# A minibinder against a Nectriaceae DUF427 protein

The starting design was an 85-residue helical minibinder that lay with its fifth helix across the surface loops of its target, a DUF427 domain-containing protein from Nectriaceae. All structures and binding effects described here were computed, and none was measured.

Target sequence: MNVDDFPEVPRIEKIQRHVRVTYNGMEVAEASDGFWVLEQYRPPEYYLPKSSLKVPLTPTGYNPPCRFKGPRTHYSVKGPDGRLLANRVWSYEKPKPGYEALKGYVSFYARPWQSFVDGERVVPYRTDFRGGWVTAEIVGVEMTTVAI

Starting binder: SGVMKKLNELLKEIVKEAKKGNIKKVKKALEKIEKDKEVSKAFKKYMGIDVKVVLKLLKEDPKHAKEILLQGSLDFIDMYWEMNN

Computed backbone of the complex, before any changes:
Amino acid sequence: MNVDDFPEVPRIEKIQRHVRVTYNGMEVAEASDGFWVLEQYRPPEYYLPKSSLKVPLTPTGYNPPCRFKGPRTHYSVKGPDGRLLANRVWSYEKPKPGYEALKGYVSFYARPWQSFVDGERVVPYRTDFRGGWVTAEIVGVEMTTVAI
Amino acid sequence: SGVMKKLNELLKEIVKEAKKGNIKKVKKALEKIEKDKEVSKAFKKYMGIDVKVVLKLLKEDPKHAKEILLQGSLDFIDMYWEMNN
Repeated sequence: MNVDDFPEVPRIEKIQRHVRVTYNGMEVAEASDGFWVLEQYRPPEYYLPKSSLKVPLTPTGYNPPCRFKGPRTHYSVKGPDGRLLANRVWSYEKPKPGYEALKGYVSFYARPWQSFVDGERVVPYRTDFRGGWVTAEIVGVEMTTVAI
Repeated sequence: SGVMKKLNELLKEIVKEAKKGNIKKVKKALEKIEKDKEVSKAFKKYMGIDVKVVLKLLKEDPKHAKEILLQGSLDFIDMYWEMNN
């Protein structure tokens, strides 16, 4: 799937893919009944039901607006060493019209997680700024910064 | 700040012209960024790549340069909107 062919307005689609999120041996989430959101020129954002979470989420207060989906609520997760992993998980607690289906779901940035889609390791796209996960089925995404 | 506003305006132009395949206009917008030291620093910070490297890629591998520009510029434009709303 080429990201150039994704819709300009973000579209929610139900997925039949098994998703697993870990961090240094800690199980974070696992589900097969999620969604993804497709937006042109970006890797898909994967959304898992909150019931799939194996760890507590603590709101951080960092809630920037999304012009399409509403306020983007961010959380911290306590790592296995007690260190807080801040602002690498989000949800839409007040989704805008057209995005109501995302309520009750969470999404993850690529870093720092060890995440898997149908057993395939997710890699971050170049900036990892907005989230989104790259796997072999996703093409047209710049993956690395080259310092020359 | 004026630097962030100028970067946002130039990246919006880059997105518009890159979607159209107007490589000459994309190059001109990148050169305006390069000539302004403060905007160049902001570009490198938020795009994750030096504008001079992108200008070289635009000449040598325009498809690759377009991927970098569209992906990074749309992310910055969204972030800038978020900061101001």

At the beginning of helix 5, the binder's His64, Glu67, Ile68 and Gln71 met the target's Gly140–Glu142 stretch. Binder Leu70 and Leu74 rested on target Tyr41, while the binder's Asp75, Asp78 and Glu82 paired with target arginines. From outside this helix, binder Lys19 reached target Glu8, and the backbone of binder Met47 hydrogen-bonded to target Arg126.

Each mutant was made from the working design, the best binder so far, and compared with it. Its swaps were carried forward only if it ranked higher.

## The loop after helix 3, and helix 5

The first mutant changed isoleucine 49 to tyrosine, in a binder loop where the isoleucine only grazed the target's Arg126 and Val146. It ranked far worse. No reliable bound arrangement emerged, possibly because the loop had too little room for an aromatic ring.

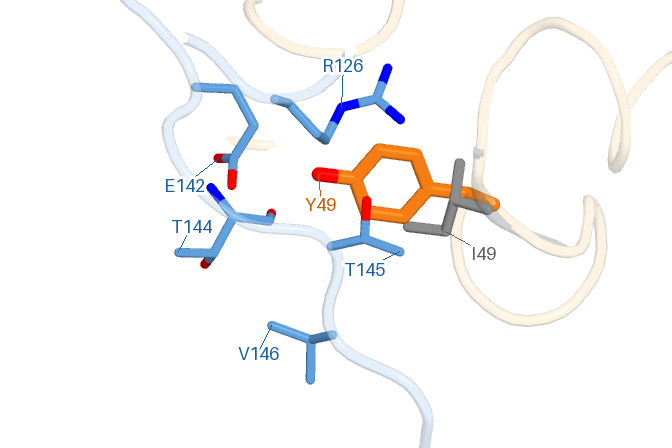
Isoleucine 49 to tyrosine, overlaid on the earlier pose, with the old side chain gray, the new one orange and target residues including Arg126 and Val146 blue. In every panel, a dashed line is a polar contact in that particular model; the text counts only contacts that most of the models share.

Next, aspartate 75 to isoleucine was paired with tryptophan 81 to tyrosine. The aspartate had formed a salt bridge with target Arg42, hydrogen-bonded to target Tyr125 and Thr127, and leaned on target Phe129 and Arg130. The tryptophan had covered the target's Pro65, Cys66 and Arg67. Predicted affinity fell sharply, and the binder could not be placed with confidence. Isoleucine can make none of the aspartate's polar side-chain bonds, a plausible cause, although this mutant could not separate the swaps.

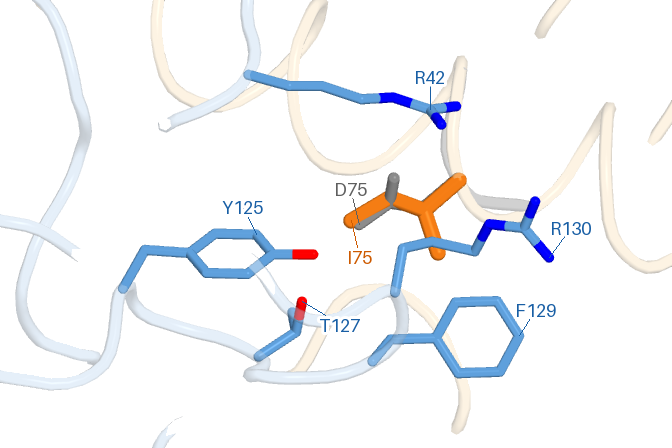
Aspartate 75 to isoleucine, overlaid on the earlier pose, among target Arg42, Tyr125, Thr127, Phe129 and Arg130.

Tryptophan 81 to tyrosine was then combined with isoleucine 49 to threonine, altering the ring on the target's Pro65–Arg67 loop and the light touch on its Arg126 and Val146. The predicted effect was positive, and this became the working design. Binder Tyr81 still lay on target Pro65 and Arg67, binder Thr49 made no lasting contact, and binder Glu82 gained a salt bridge with target Arg72. Neither swap could be credited alone, but the result pointed to the loss of Asp75 as the previous mutant's problem.

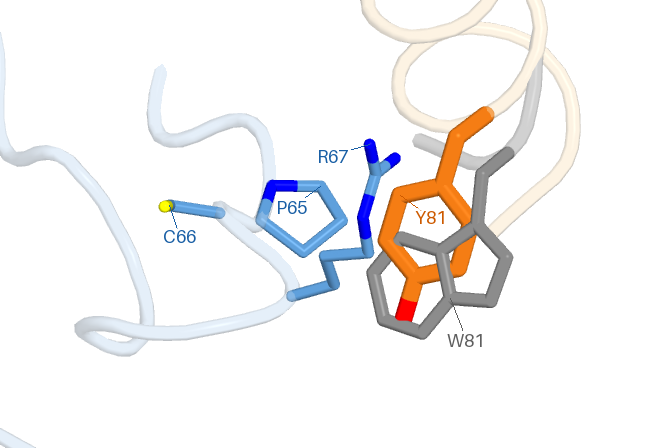
Tryptophan 81 to tyrosine beside target Pro65, Cys66 and Arg67.

Glutamine 71 to histidine came with glycine 72 to glutamate. The glutamine had nestled against the target's Tyr41, Tyr125, Val141 and Glu142, hydrogen-bonding to the backbone of target Gly140 and Glu142 and, through its own backbone, to target Tyr125. The glycine had just brushed target Arg126. The pair was predicted to be severely damaging. The binder docked differently, with its His71 on target Arg130 and its Glu72 touching target Phe129 and pairing with that same arginine. The new salt bridge apparently could not make up for the glutamine's lost network.

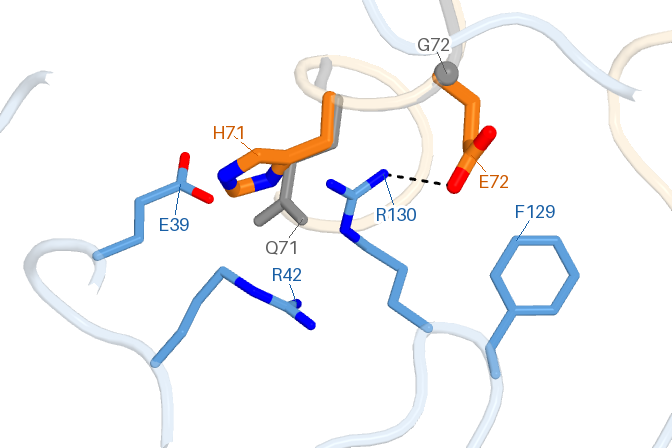
Glutamine 71 to histidine and glycine 72 to glutamate, with the old binder overlaid on the new pose, near target Arg42, Phe129 and Arg130.

Methionine 83 to glutamate altered a residue with no steady hold on the target. This mutant ranked worse. The glutamate made no steady contact either, but the neighboring binder Glu82 lost its salt bridge with target Arg72. Any effect was presumably indirect, and the contacts did not show how it arose.

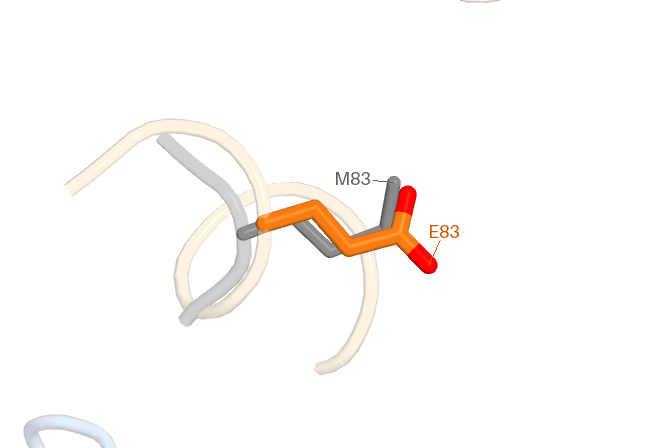
Methionine 83 to glutamate, with no target residue close enough to draw.

## Beside the target's Arg126 and Tyr41

Glycine 48 to phenylalanine put a ring where the binder loop had skimmed the target's Arg126 and Val146. The swap was predicted to impair binding greatly, and left no dependable pose. Glycine fits tight spaces and allows backbone angles that other residues resist, and either property may have mattered.

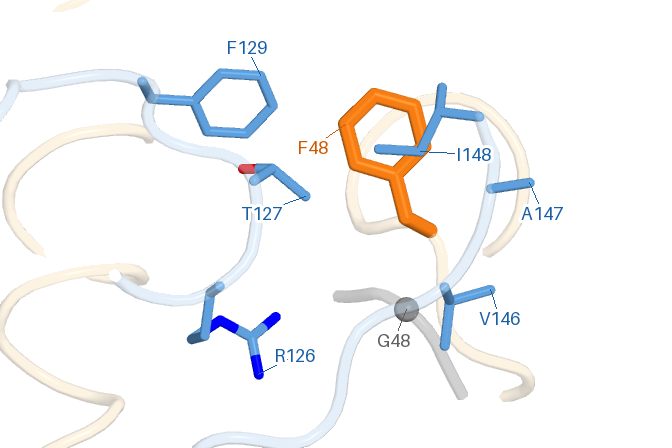
Glycine 48 to phenylalanine, overlaid on the earlier pose, near target Arg126, Phe129 and Val146.

The same position was changed again, glycine 48 to serine, along with isoleucine 77 to methionine, where the isoleucine had lightly touched target Arg67. The predicted effect was strongly negative, and the docking was again uncertain. This fitted a loop that needed glycine itself, though the methionine could also have been responsible.

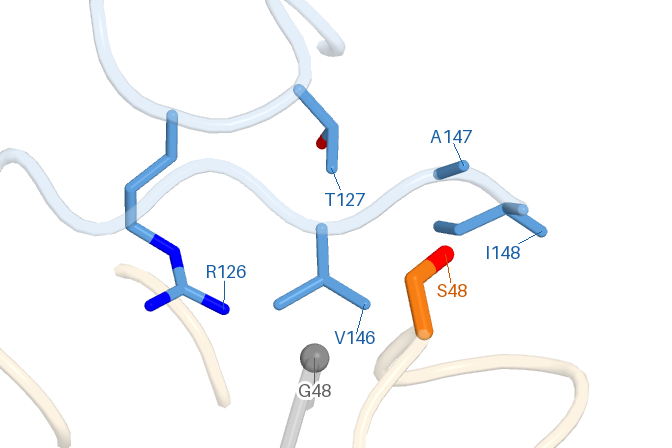
Glycine 48 to serine, overlaid on the earlier pose, near target Arg126, Thr127 and Val146.

Another mutant joined leucine 74 to valine with glutamate 82 to alanine. The leucine had rested on target Tyr41, its backbone hydrogen-bonded to target Arg42, and the glutamate had touched target Pro64 and paired with target Arg72. It ranked far below the working design, with no trustworthy complex. Valine is shorter and less suited to a helix, and alanine cannot form a salt bridge, so both swaps may have contributed.

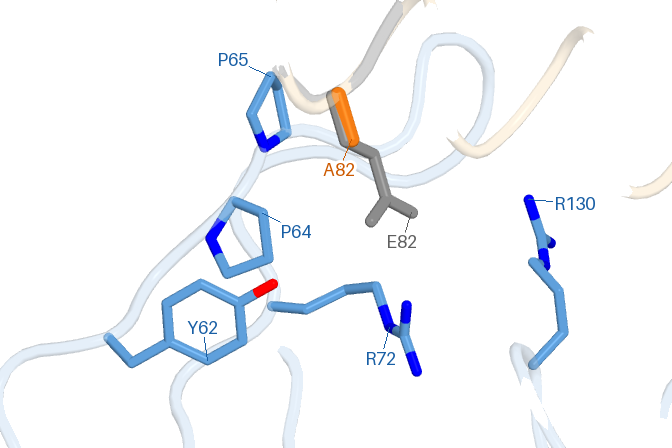
Glutamate 82 to alanine, overlaid on the earlier pose, near target Pro64, Pro65 and Arg72.

Lysine 19 to leucine was tried with lysine 45 to valine. The first lysine had paired with target Glu8 and lain against target Tyr41, while the second had no consistent partner. Predicted affinity fell. Binder Leu19 kept the tyrosine contact but lost the salt bridge, and binder Val45 only grazed target Val146. Elsewhere, the binder's Leu74 and Asp78 lost their bonds to target Arg42, its Gln71 left target Tyr125, and its Glu67 came near the like-charged target Asp4. The Glu8 pairing may have helped keep helix 5 seated, though the swaps were not tested apart.

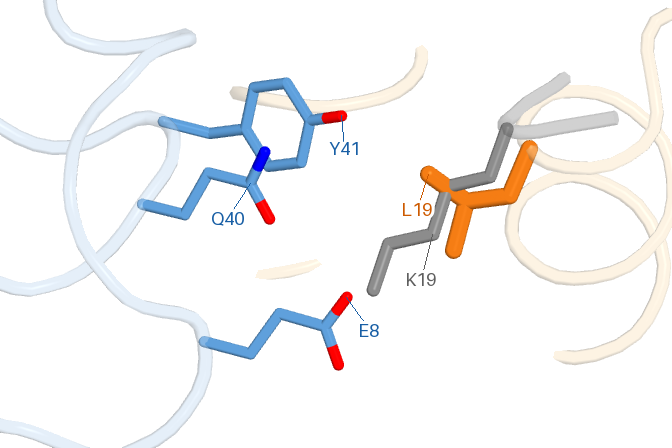
Lysine 19 to leucine beside target Glu8, Gln40 and Tyr41.

## The ends of helix 5

Histidine 64 to tyrosine and isoleucine 68 to leucine both concerned target Glu142, which had hydrogen-bonded to the histidine and pressed against the isoleucine. Together they were predicted to be highly damaging. No convincing pose was found. The longer tyrosine may have misplaced the hydrogen bond, or leucine's different branching may have spoiled the fit.

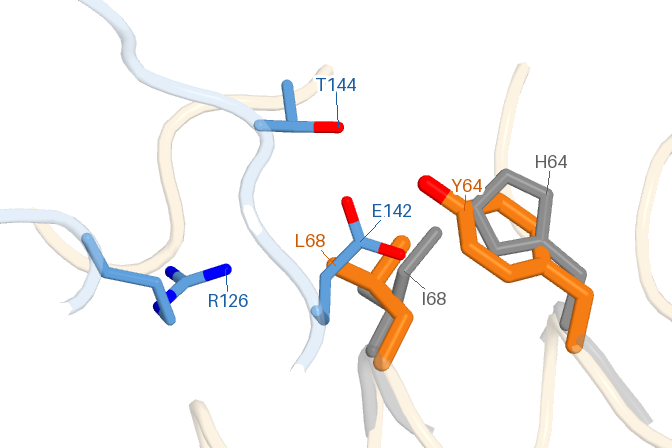
Histidine 64 to tyrosine and isoleucine 68 to leucine, overlaid on the earlier pose, near target Arg126, Glu142 and Thr144.

At the other end, glutamate 82 to arginine reversed the charge of the residue that touched target Pro64 and paired with target Arg72. Predicted affinity dropped steeply, and the binder had no well-defined position. A positive charge facing that arginine would probably be repelled, and like the earlier alanine it could not keep the salt bridge.

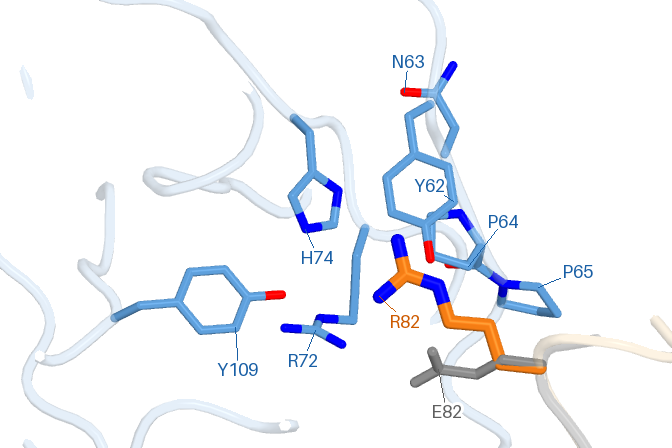
Glutamate 82 to arginine, overlaid on the earlier pose, near target Pro64, Pro65 and Arg72.

Tyrosine 81 to histidine changed the ring lying on the target's Pro65 and Arg67. The mutant ranked much worse. The histidine hardly reached either residue and the binder shifted, pulling its distant Lys19 off target Glu8 and Tyr41. Binder Glu67 also left the vicinity of target Glu142. Since tryptophan and tyrosine had both covered the Pro65 loop, histidine was probably too small or too polar.

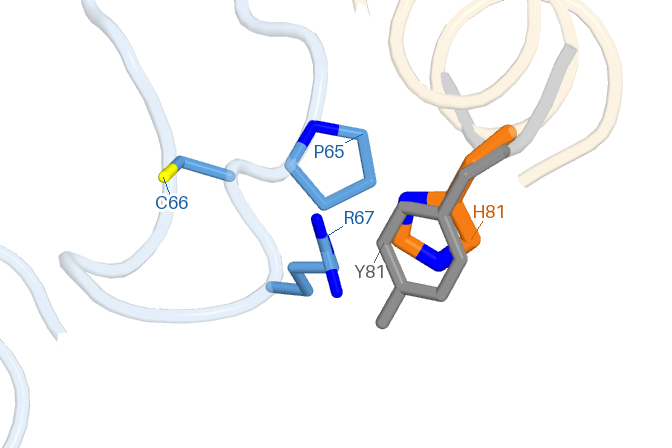
Tyrosine 81 to histidine beside target Pro65, Cys66 and Arg67.

## Around the target's arginines

Lysine 19 to methionine accompanied aspartate 78 to tyrosine. The lysine had engaged target Glu8 and Tyr41. The aspartate, although close to target Glu39, had formed salt bridges with the target's Arg42, Arg67 and Arg130. The predicted effect was heavily negative, with no credible docking. Both swaps removed paired charges, and a bulky neutral ring seemed a poor substitute for a carboxylate amid arginines.

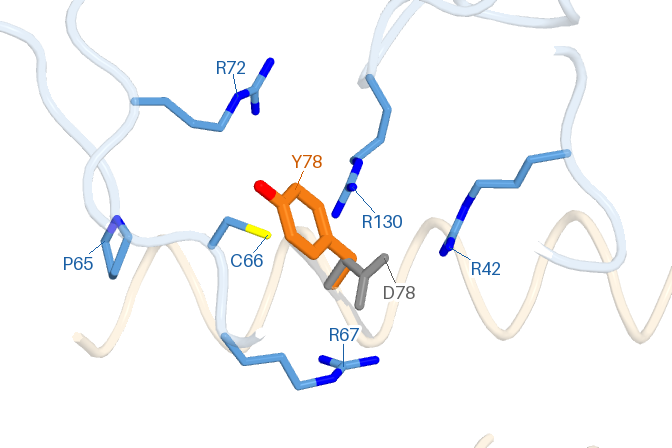
Aspartate 78 to tyrosine, overlaid on the earlier pose, among target Arg42, Arg67 and Arg130.

In helix 3, tyrosine 46 to histidine was combined with methionine 47 to tyrosine. The original tyrosine had brushed target Arg126, to which the methionine's backbone hydrogen-bonded. This was predicted to impair binding severely, and the pose was unresolved. The contacts offered little explanation, since a backbone bond needs no particular side chain, but the binder's own packing may have been disturbed.

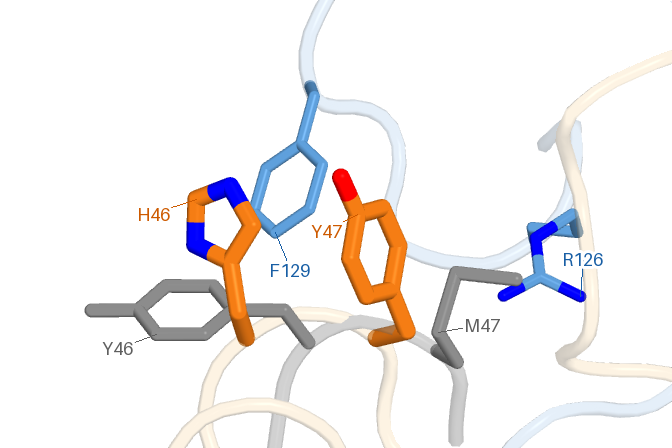
Tyrosine 46 to histidine and methionine 47 to tyrosine, overlaid on the earlier pose, near target Arg126 and Phe129.

Leucine 74 to lysine and glutamate 82 to phenylalanine revisited the leucine at target Tyr41 and Arg42 and the glutamate at target Pro64 and Arg72. The pair ranked far worse and gave no reliable complex. The lysine put a positive charge near target Arg42, which was probably unfavorable, and phenylalanine, like every other replacement tried at position 82, lacked the negative charge.

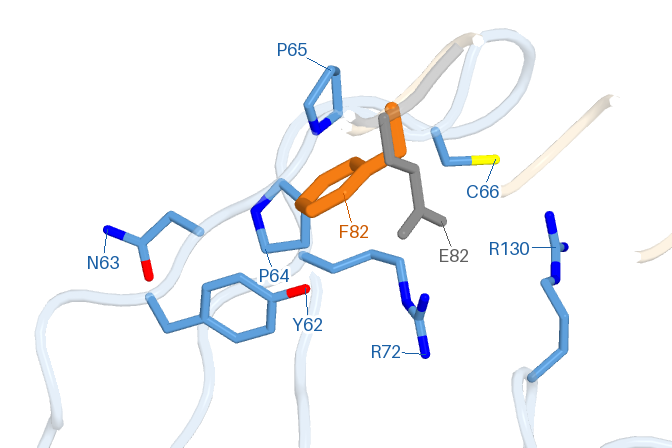
Glutamate 82 to phenylalanine, overlaid on the earlier pose, near target Pro64, Arg72 and Arg130.

## The target's C-terminal stretch

Glutamate 67 to glutamine neutralized a binder residue that had sat close to the like-charged target Glu142. Predicted affinity rose, and the mutant became the working design. The glutamine hydrogen-bonded to the backbone of target Gly140, although binder Gln71 no longer packed against target Tyr125. An amide of nearly the same size had probably relieved the repulsion while supplying a hydrogen-bond donor.

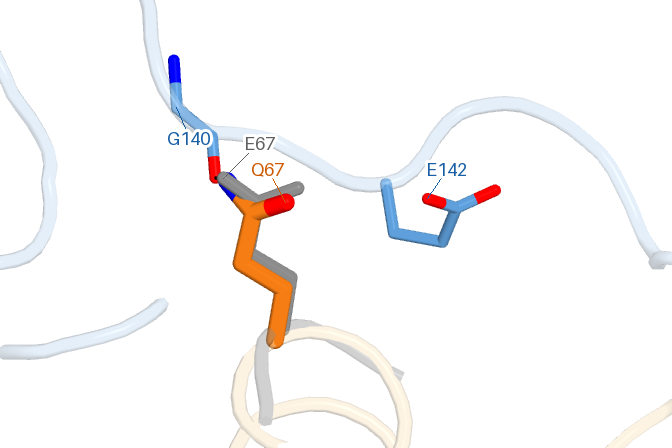
Glutamate 67 to glutamine beside target Gly140 and Glu142.

Threonine 49 to isoleucine, restoring the starting residue, was combined with methionine 83 to glutamate. Neither outgoing residue had held a steady target contact. The combination was predicted to be advantageous, and both swaps were kept. Binder Ile49 now rested on target Thr145 and the backbone of binder Tyr46 gained a hydrogen bond to target Arg126, while binder Glu83 still had no stable partner. Glu83 alone had ranked worse in an earlier working design, so the isoleucine was the likelier source of the gain, perhaps reaching farther than threonine without tyrosine's bulk.

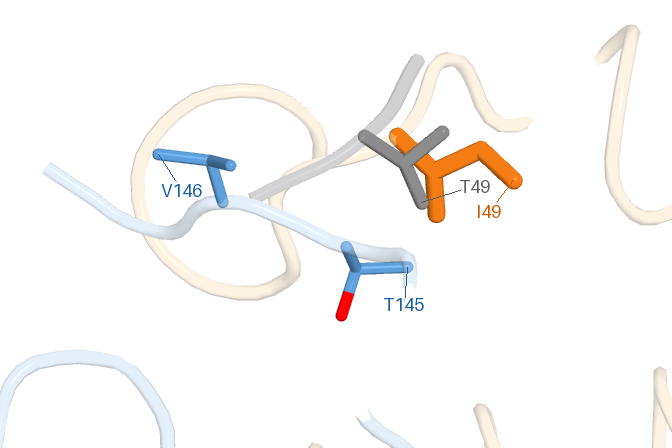
Threonine 49 to isoleucine beside target Thr145 and Val146.

## The final design and the target's preferences

That last mutant was the best overall, ranking far better than the start, with a confidently modelled interface. Its net swaps were glutamate 67 to glutamine, tryptophan 81 to tyrosine and methionine 83 to glutamate.

Final binder: SGVMKKLNELLKEIVKEAKKGNIKKVKKALEKIEKDKEVSKAFKKYMGIDVKVVLKLLKEDPKHAKQILLQGSLDFIDMYYEENN

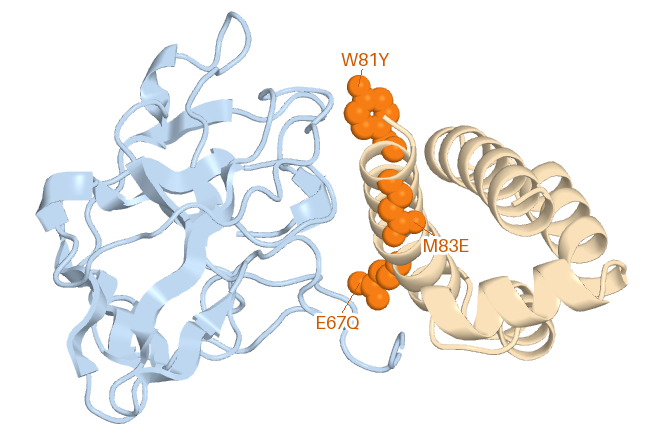
The final complex, with the target pale blue, the binder pale orange and side chains that differ from the start as orange spheres.

The predictions favored a helix 5 whose chemistry followed the target's surface. Toward the target's arginines, they favored acidic binder residues: Asp75 for target Arg42 and Arg126, Asp78 for target Arg42, Arg67 and Arg130, and Glu82 for target Arg72. Near target Gly140 and Glu142, they favored neutral hydrogen-bonding groups, with binder Gln67 and Gln71 reaching the backbone and binder His64 and Ile68 alongside. Binder Leu70 and Leu74 supplied nonpolar packing on target Tyr41, and a large ring, binder Tyr81, covered target Pro65 and Arg67.

Outside that helix, the best-ranked design kept Lys19 for target Glu8, backbone bonds from Tyr46 and Met47 to target Arg126, and Gly48 followed by a medium-sized nonpolar Ile49. Several of these preferences rested on paired swaps and remained tentative. The single swaps argued most clearly against aromatic rings at binder positions 48 and 49, a negative charge at 67, histidine at 81 and a positive charge at 82.